The surface this nanobody covered on its target, a bacterial Activator of Hsp90 ATPase homologue 1/2-like C-terminal domain-containing protein, consisted mainly of glycine-rich loops and a neighbouring hydrophobic patch bordered by a helix.

Target sequence: MSANIYQEVIIHSSPNSVYETLLNEQQFSEVTGGAPTKIVPEEGGHFSLFGGMIEGRTIELVANERIVQAWRAANWEPGVYSIAKFDIQTKGDETLLVFTHSGFPEEQKPHLEAGWHENYWLPLQKHLSE

Starting nanobody: QVQLVESGGGLVQAGGSLRLSCAASGFISSLNVMAWYRQAPGKEREWVAAISSIGGSTRYADSVKGRFTISRDNAKNTVYLQMNSLKPEDTAVYYCNVLERVGPFRFKRYWGQGTQVTVSA

Modelled complex:
Amino acid sequence: MSANIYQEVIIHSSPNSVYETLLNEQQFSEVTGGAPTKIVPEEGGHFSLFGGMIEGRTIELVANERIVQAWRAANWEPGVYSIAKFDIQTKGDETLLVFTHSGFPEEQKPHLEAGWHENYWLPLQKHLSE
Amino acid sequence: QVQLVESGGGLVQAGGSLRLSCAASGFISSLNVMAWYRQAPGKEREWVAAISSIGGSTRYADSVKGRFTISRDNAKNTVYLQMNSLKPEDTAVYYCNVLERVGPFRFKRYWGQGTQVTVSA
């Protein structure tokens, strides 16, 4: 049985800035308060985020428009991945980020839903508005 | 509840060294990141260095790279910052920070009260 998360976020910055911040290991590390971060910013590239607490591989990149990742928490059962999709859209001088997340363990949905806001959107908005 | 206590701050002449320590008390999950931040008078708090519990991966702000070394002792839940070749612009209150995983994708940040480092010309 698959579970879904759907979220929309306004980010007061350009689509290019949002796209680059999500894929640049130095910038993403700054978003997380300096957590050690590794990102190979290409399709098939491995990533390790939040000091290794989140990991996965990039599935698809469309410059400034879309990022799709095979994404997991490091403590999930081996081989369990979810799909995280970042649709990055222009909205005036801002960005509308349309986020979907599927294929994660269903019992974790409330934690994941809150976690995307707390760990990604709020820090990302703060980082790009500074 | 995690509590962080920094120590090792003080007054030092430019070119000198200090070693900061931050001990974390209470329960901390095995997945965490320990970091140092600093705040100079009239400025925003800035990140300085971080070290993960997994593999001991480290990261440094450009302004301190090559002069500062972060390390940790997992058995003592303690993070250290060795500060060498100190400059007057390193003068700040230094804060310990822990980012701890408290659920599948929930993290919590803890802050210490800070320790003053003053570098005289």

Residues are numbered sequentially along each chain, without an antibody numbering scheme. All structures and binding effects here were computed, and only experiments could confirm them.

In the starting design, the binder's third binding loop, CDR3, placed Phe105 and Phe107 on the hydrophobic patch. CDR1 and CDR2 lay over the loops around target Pro36 and Met53, and framework residues reached target Gly33 and Gly34. Each step made substitutions in the baseline, the best design up to that point, and was judged against it.

Step 1 changed binder phenylalanine 107 to histidine in CDR3 and was predicted to diminish binding. The phenyl ring had rested against target Phe50, Met53 and Asn119, whereas the variant could not be placed reliably. A smaller, more polar ring probably suited these largely greasy neighbours less well.

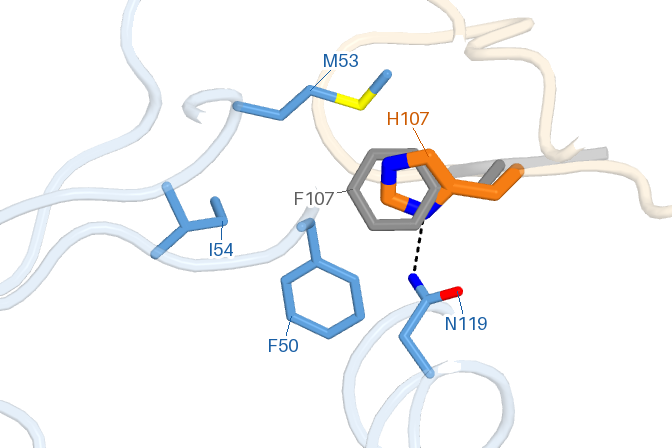
Phenylalanine 107 (gray, old) to histidine (orange, new) is shown with target Phe50, Met53, Ile54 and Asn119 (blue). Each close-up shows one of several predicted models, with close polar atoms joined by dashes; the description keeps to bonds found in a majority of the models.

In step 2, asparagine 32 to phenylalanine in CDR1 left predicted binding essentially unchanged. Either side chain only grazed target Met53. Binder Trp47 and Ser52 gained hydrogen bonds to the backbone of target Gly34 and Gly51, respectively, without evident benefit, and the substitution was not kept.

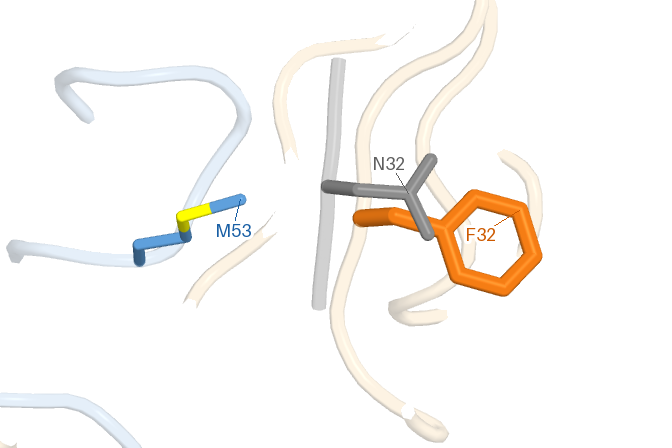
Asparagine 32 to phenylalanine is shown beside target Met53.

Step 3 paired leucine 99 to phenylalanine with arginine 109 to glutamine, both in CDR3, and the design was less likely to bind, by the model. Leucine had lightly touched target Phe50 and Met53, while arginine had hydrogen-bonded to the backbone of target Thr32. No dependable pose emerged; crowding or loss of that bond could have been responsible.

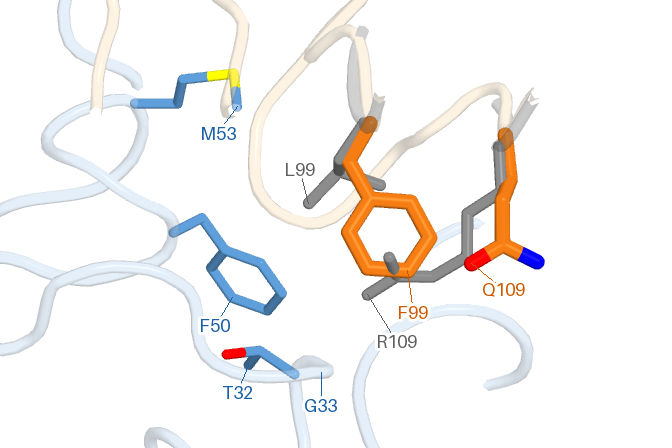
Leucine 99 to phenylalanine and arginine 109 to glutamine are laid onto the earlier pose, near target Thr32, Gly33, Phe50 and Met53.

Valine 33 to threonine in CDR1, step 4, diminished predicted binding. Valine had sat against target Ala35 and Pro36, and the variant's placement was uncertain. Threonine has nearly the same shape but trades a methyl for a hydroxyl, suggesting a cost to bringing polarity into this contact.

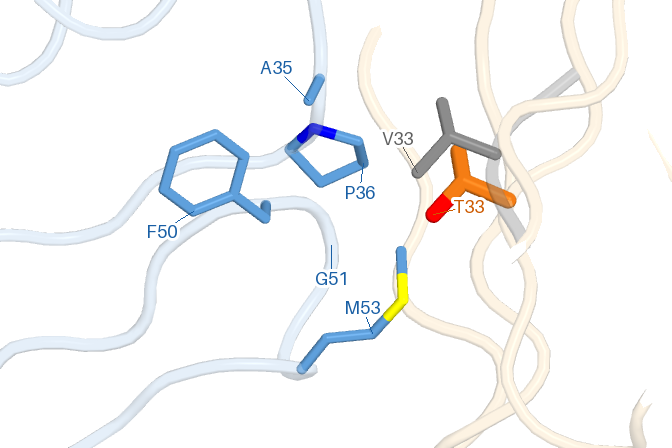
Valine 33 to threonine appears with target Ala35, Pro36, Phe50, Gly51 and Met53.

Step 5 combined valine 33 to leucine with phenylalanine 107 to tyrosine, and the model rated binding less likely. The original residues had met target Ala35 and Pro36, and Phe50, Met53 and Asn119, respectively; the new contacts were unresolved. Both substitutions added bulk, so either site may have lacked room.

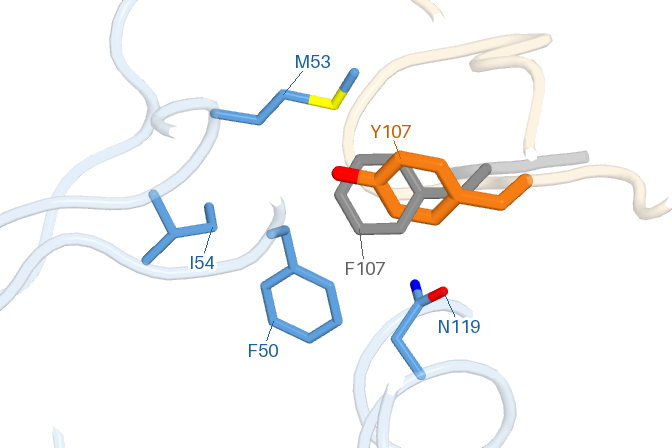
Phenylalanine 107 to tyrosine is drawn among target Phe50, Met53, Ile54 and Asn119.

With phenylalanine 105 to tyrosine and arginine 106 to isoleucine in CDR3, step 6 was predicted to diminish binding. Binder Phe105 had nestled among target Ile54, Trp71, Leu112, Gly115, Trp116, Asn119 and Tyr120, and binder Arg106 against target His111. The variant had no trustworthy pose. Burying a hydroxyl may have been costly, although neither substitution was tested alone.

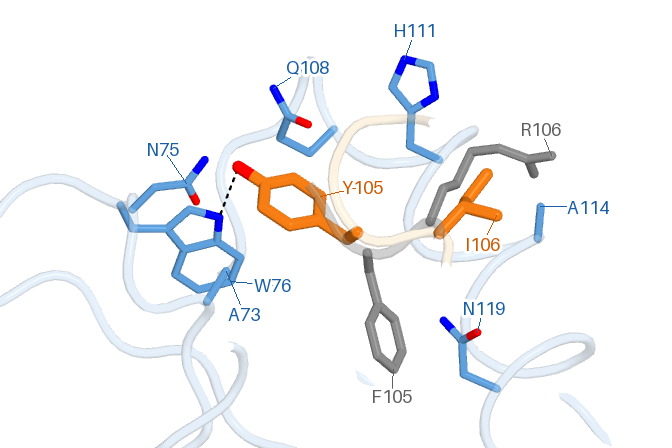
Phenylalanine 105 to tyrosine and arginine 106 to isoleucine appear near target Trp76, Gln108, His111 and Asn119.

Step 7 introduced serine 52 to threonine in CDR2, phenylalanine 105 to serine and phenylalanine 107 to tryptophan, making binding far less likely, by the model. Binder Ser52 had touched target Pro36 and Gly51, and no new contacts could be assigned. Removing one ring from the hydrophobic patch while enlarging the other plausibly spoiled the fit.

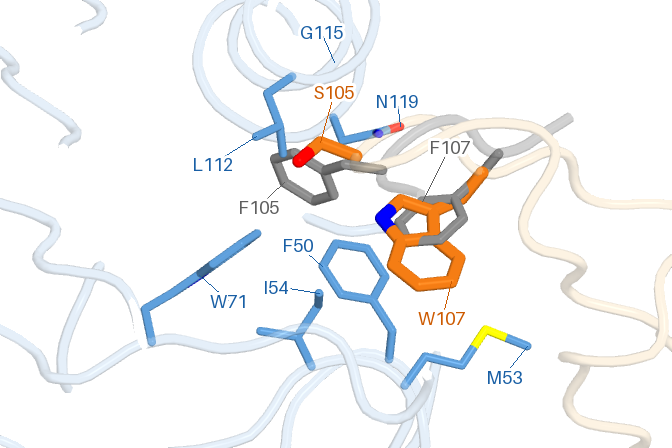
Phenylalanine 105 to serine and phenylalanine 107 to tryptophan are shown with target Phe50, Met53, Trp71, Leu112 and Asn119.

Step 8 changed asparagine 32 to tyrosine, serine 57 to arginine and arginine 106 to glutamate, one in each CDR, and predicted binding fell. The old residues had, in order, brushed target Met53 and leaned on target Pro36 and His111. Without a reliable pose, the effects of added bulk and altered charge could not be separated.

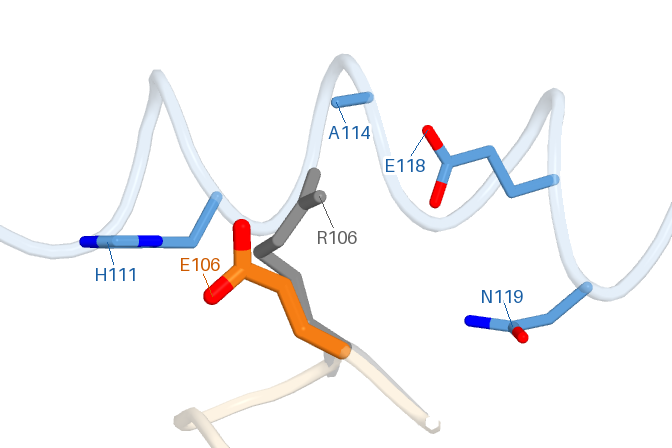
Arginine 106 to glutamate is shown near target His111, Ala114, Glu118 and Asn119.

Isoleucine 54 to glycine and threonine 58 to aspartate, both in the binder's CDR2, left the step 9 design less likely to bind, by the model. Isoleucine had covered target Gly52, and threonine had just reached target Pro36. The new arrangement was uncertain, but glycine may have both removed packing and loosened the loop.

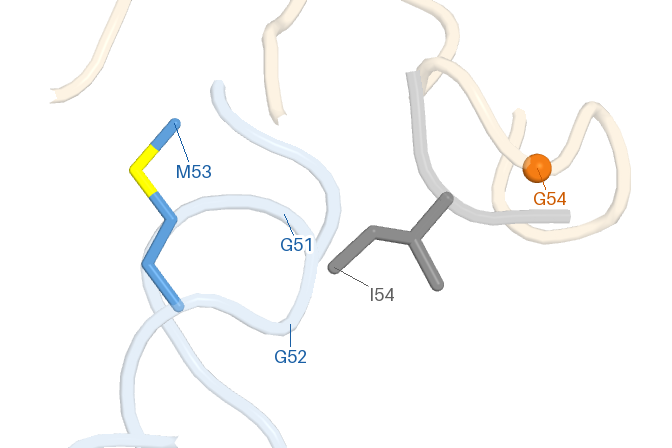
Binder isoleucine 54 to glycine appears beside target Gly51, Gly52 and Met53.

Step 10 combined serine 52 to alanine in CDR2 with arginine 101 to methionine in CDR3 and was predicted to boost binding greatly. Alanine kept the contact with target Gly51 but not Pro36. Methionine retained arginine's contact with target Met53 and added Ala73 and Asn75, while binder Tyr37 stopped packing against target Gly33. Less polar side chains may have been easier to bury here, though the credit belonged to the pair. This design became the baseline.

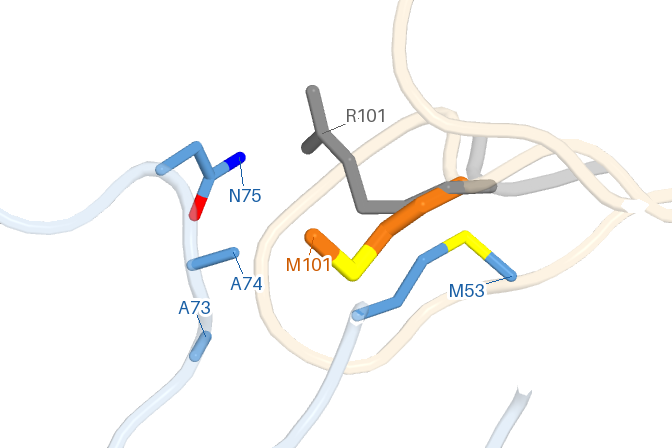
Arginine 101 to methionine is drawn with target Met53, Ala73, Ala74 and Asn75.

In step 11, methionine 101 to tyrosine, glycine 103 to asparagine and phenylalanine 107 to asparagine sharply diminished predicted binding. These CDR3 substitutions replaced the methionine against target Met53, a flexible glycine skimming target Asn75 and the ring against target Phe50. No credible pose remained. Losing the ring was a plausible cause, given step 1.

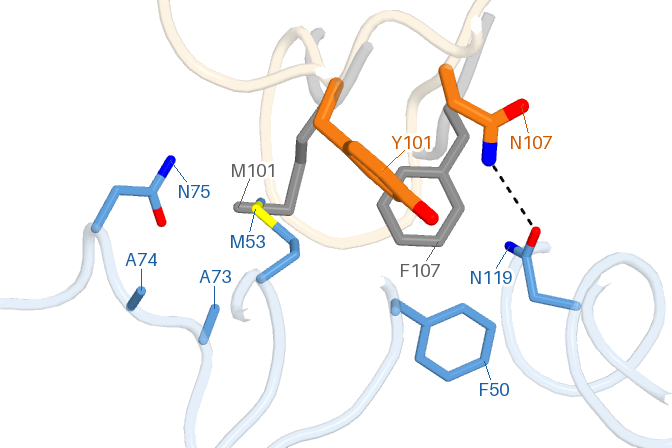
Methionine 101 to tyrosine and phenylalanine 107 to asparagine appear with target Phe50, Met53, Asn75 and Asn119.

Step 12, alanine 50 to lysine with arginine 59 to lysine in CDR2, made the design much less likely to bind, by the model. Both old residues had contacted target Pro36, and arginine had also hydrogen-bonded to target Ser29. The lysines could not be located with confidence. A long, charged chain may not have fitted in alanine's space, or the hydrogen bond may have been lost.

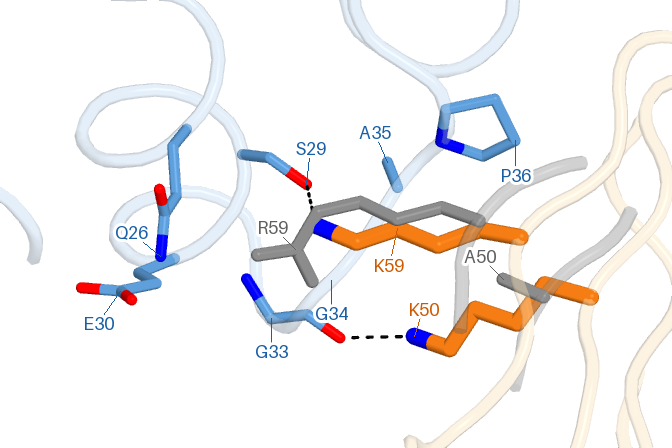
Alanine 50 to lysine and arginine 59 to lysine are shown near target Ser29, Glu30, Gly34 and Pro36.

Methionine 101 to serine, step 13, boosted predicted binding. Serine still met target Met53 but no longer Ala73 or Asn75. Binder Pro104 exchanged target His111 for Asn75 and Trp76, while binder Leu31 and Leu99 eased away from target Met53. Methionine's extra contacts thus seemed dispensable, and a small residue perhaps let CDR3 settle better. Serine was carried into the baseline.

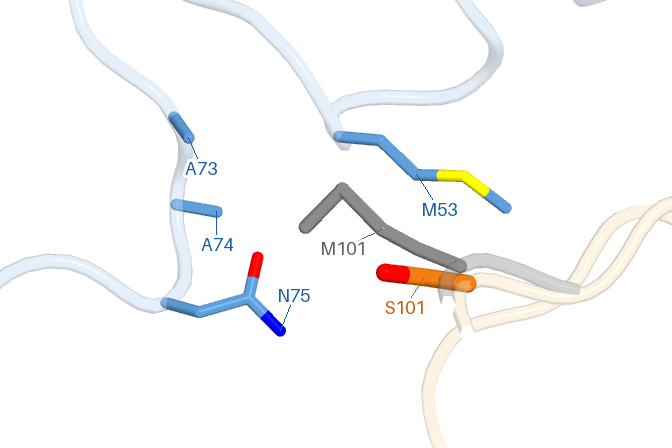
Methionine 101 to serine is drawn with target Met53, Ala73, Ala74 and Asn75.

Step 14 changed alanine 52 to aspartate and was predicted to diminish binding severely. Both residues lay against target Gly51, so the contacts alone did not explain the result. A likely reason was the cost of stripping water from a carboxylate with no positive partner.

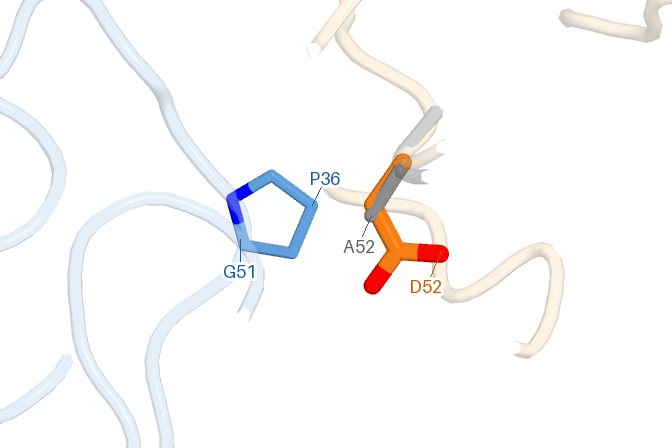
Alanine 52 to aspartate appears beside target Pro36 and Gly51.

After valine 33 to threonine and alanine 50 to arginine in step 15, the model found binding far less likely. Valine had pressed against target Ala35 and Pro36, with alanine at the fringe of target Gly34 and Pro36; the variant's pose was unresolved. The loss exceeded that from threonine alone on an earlier baseline, again hinting that binder position 50 disfavoured a long cation.

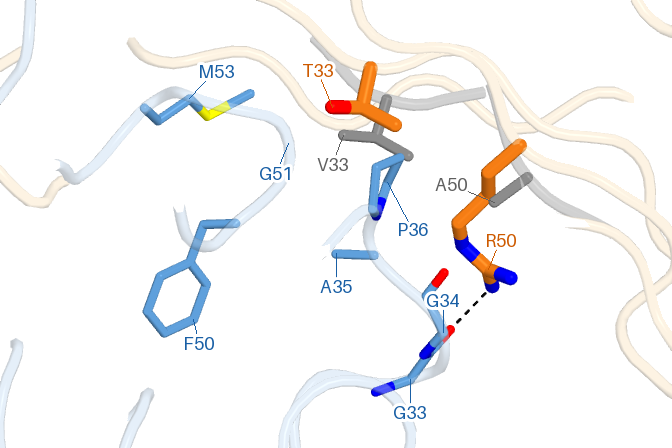
Valine 33 to threonine and alanine 50 to arginine are shown with target Gly34, Ala35, Pro36 and Met53.

Step 16 repeated asparagine 32 to phenylalanine, and predicted binding dropped steeply. Asparagine had made only marginal contact with target Met53, and the variant lacked a convincing pose, leaving the cause unclear. The same substitution had been neutral in step 2, before binder positions 52 and 101 changed, so its effect appeared to depend on the surrounding sequence.

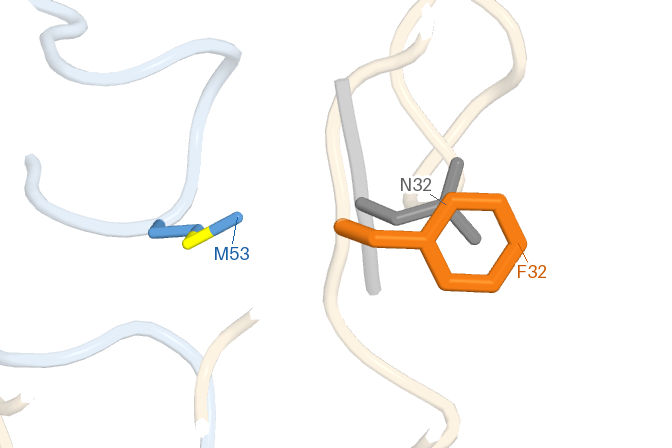
Asparagine 32 to phenylalanine is drawn next to target Met53.

In step 17, leucine 31 to phenylalanine in CDR1 made the design far less likely to bind, by the model. Leucine had scarcely reached target Met53 and Asn75, whereas the ring packed against both and Ala74. However, binder Ile54 lost target Gly52, and binder Pro104 lost target Asn75. The ring may have gained its contacts at its neighbours' expense.

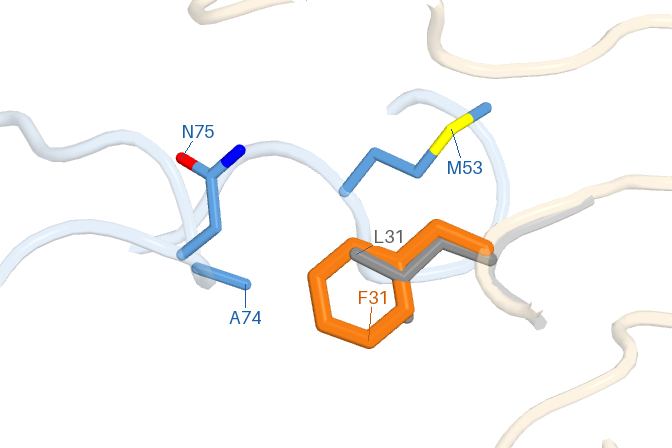
Leucine 31 to phenylalanine appears with target Met53, Ala74 and Asn75.

Step 18 joined leucine 31 to phenylalanine, alanine 52 to leucine and, in CDR3, lysine 108 to glutamate, and was predicted to boost binding. The pose shifted. Phenylalanine again met target Met53, Ala74 and Asn75, and binder position 52 moved from target Gly51 to Gly52 and Met53. Binder Val33 left target Pro36 for Gly51 and Met53. Binder Tyr37 switched its hydrogen bond from the backbone of target Gly33 to that of Gly34, which binder Trp47 no longer touched.

Binder position 108 made no lasting target contact before or after. Since phenylalanine alone had been unfavourable, the new leucine may have enabled a pose that accommodated it, though a contribution from the charge reversal could not be excluded. All three substitutions were kept.

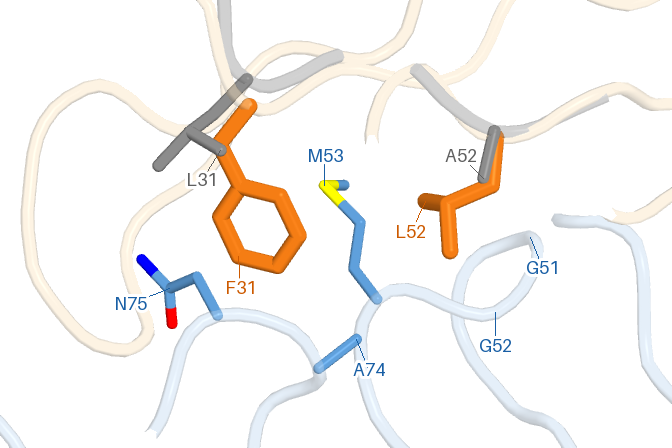
Alanine 52 to leucine and leucine 31 to phenylalanine are shown with the old binder laid onto the new pose, near target Gly51, Gly52, Met53, Ala74 and Asn75.

The step 18 design was the best overall, differing from the start by Phe31, Leu52, Ser101 and Glu108. Its interface was modelled with confidence, and it was predicted to be far more likely to bind than the starting nanobody.

Final sequence: QVQLVESGGGLVQAGGSLRLSCAASGFISSFNVMAWYRQAPGKEREWVAAILSIGGSTRYADSVKGRFTISRDNAKNTVYLQMNSLKPEDTAVYYCNVLESVGPFRFERYWGQGTQVTVSA

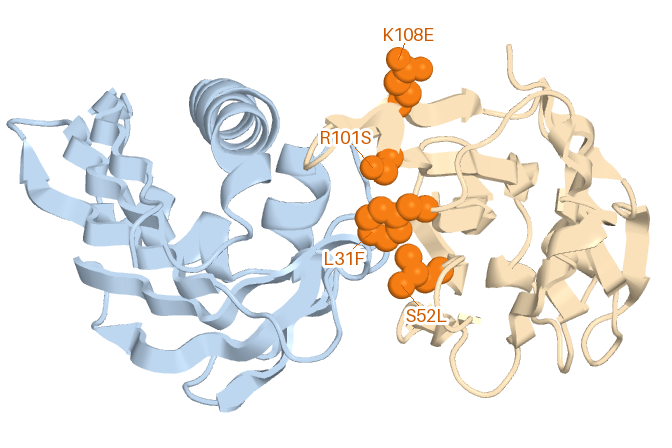
The whole final complex is shown with the target pale blue, the binder pale orange and the side chains that differ from the start as orange spheres.

Against this target, the predictions favoured keeping phenylalanine at binder positions 105 and 107, the first among target Trp71, Leu112 and Trp116, the second against target Phe50 and Met53. They also favoured surrounding target Met53 with nonpolar binder residues: Val33, Leu99, Leu52 and Phe31, the last only in company with Leu52 and Glu108. Small, uncharged serine did best at binder position 101. Around this core, binder Tyr37, Arg59 and Arg109 hydrogen-bonded to the target backbone, and binder Asp62 formed a salt bridge with target Lys38, although none was tested individually.

The predictions argued against added polarity at binder positions 33 and 107, a negative charge at 52, an aromatic ring at 32 and, less directly, long positive side chains at 50. Overall, they favoured hydrophobic side chains sized to fit together, with each substitution judged alongside its neighbours.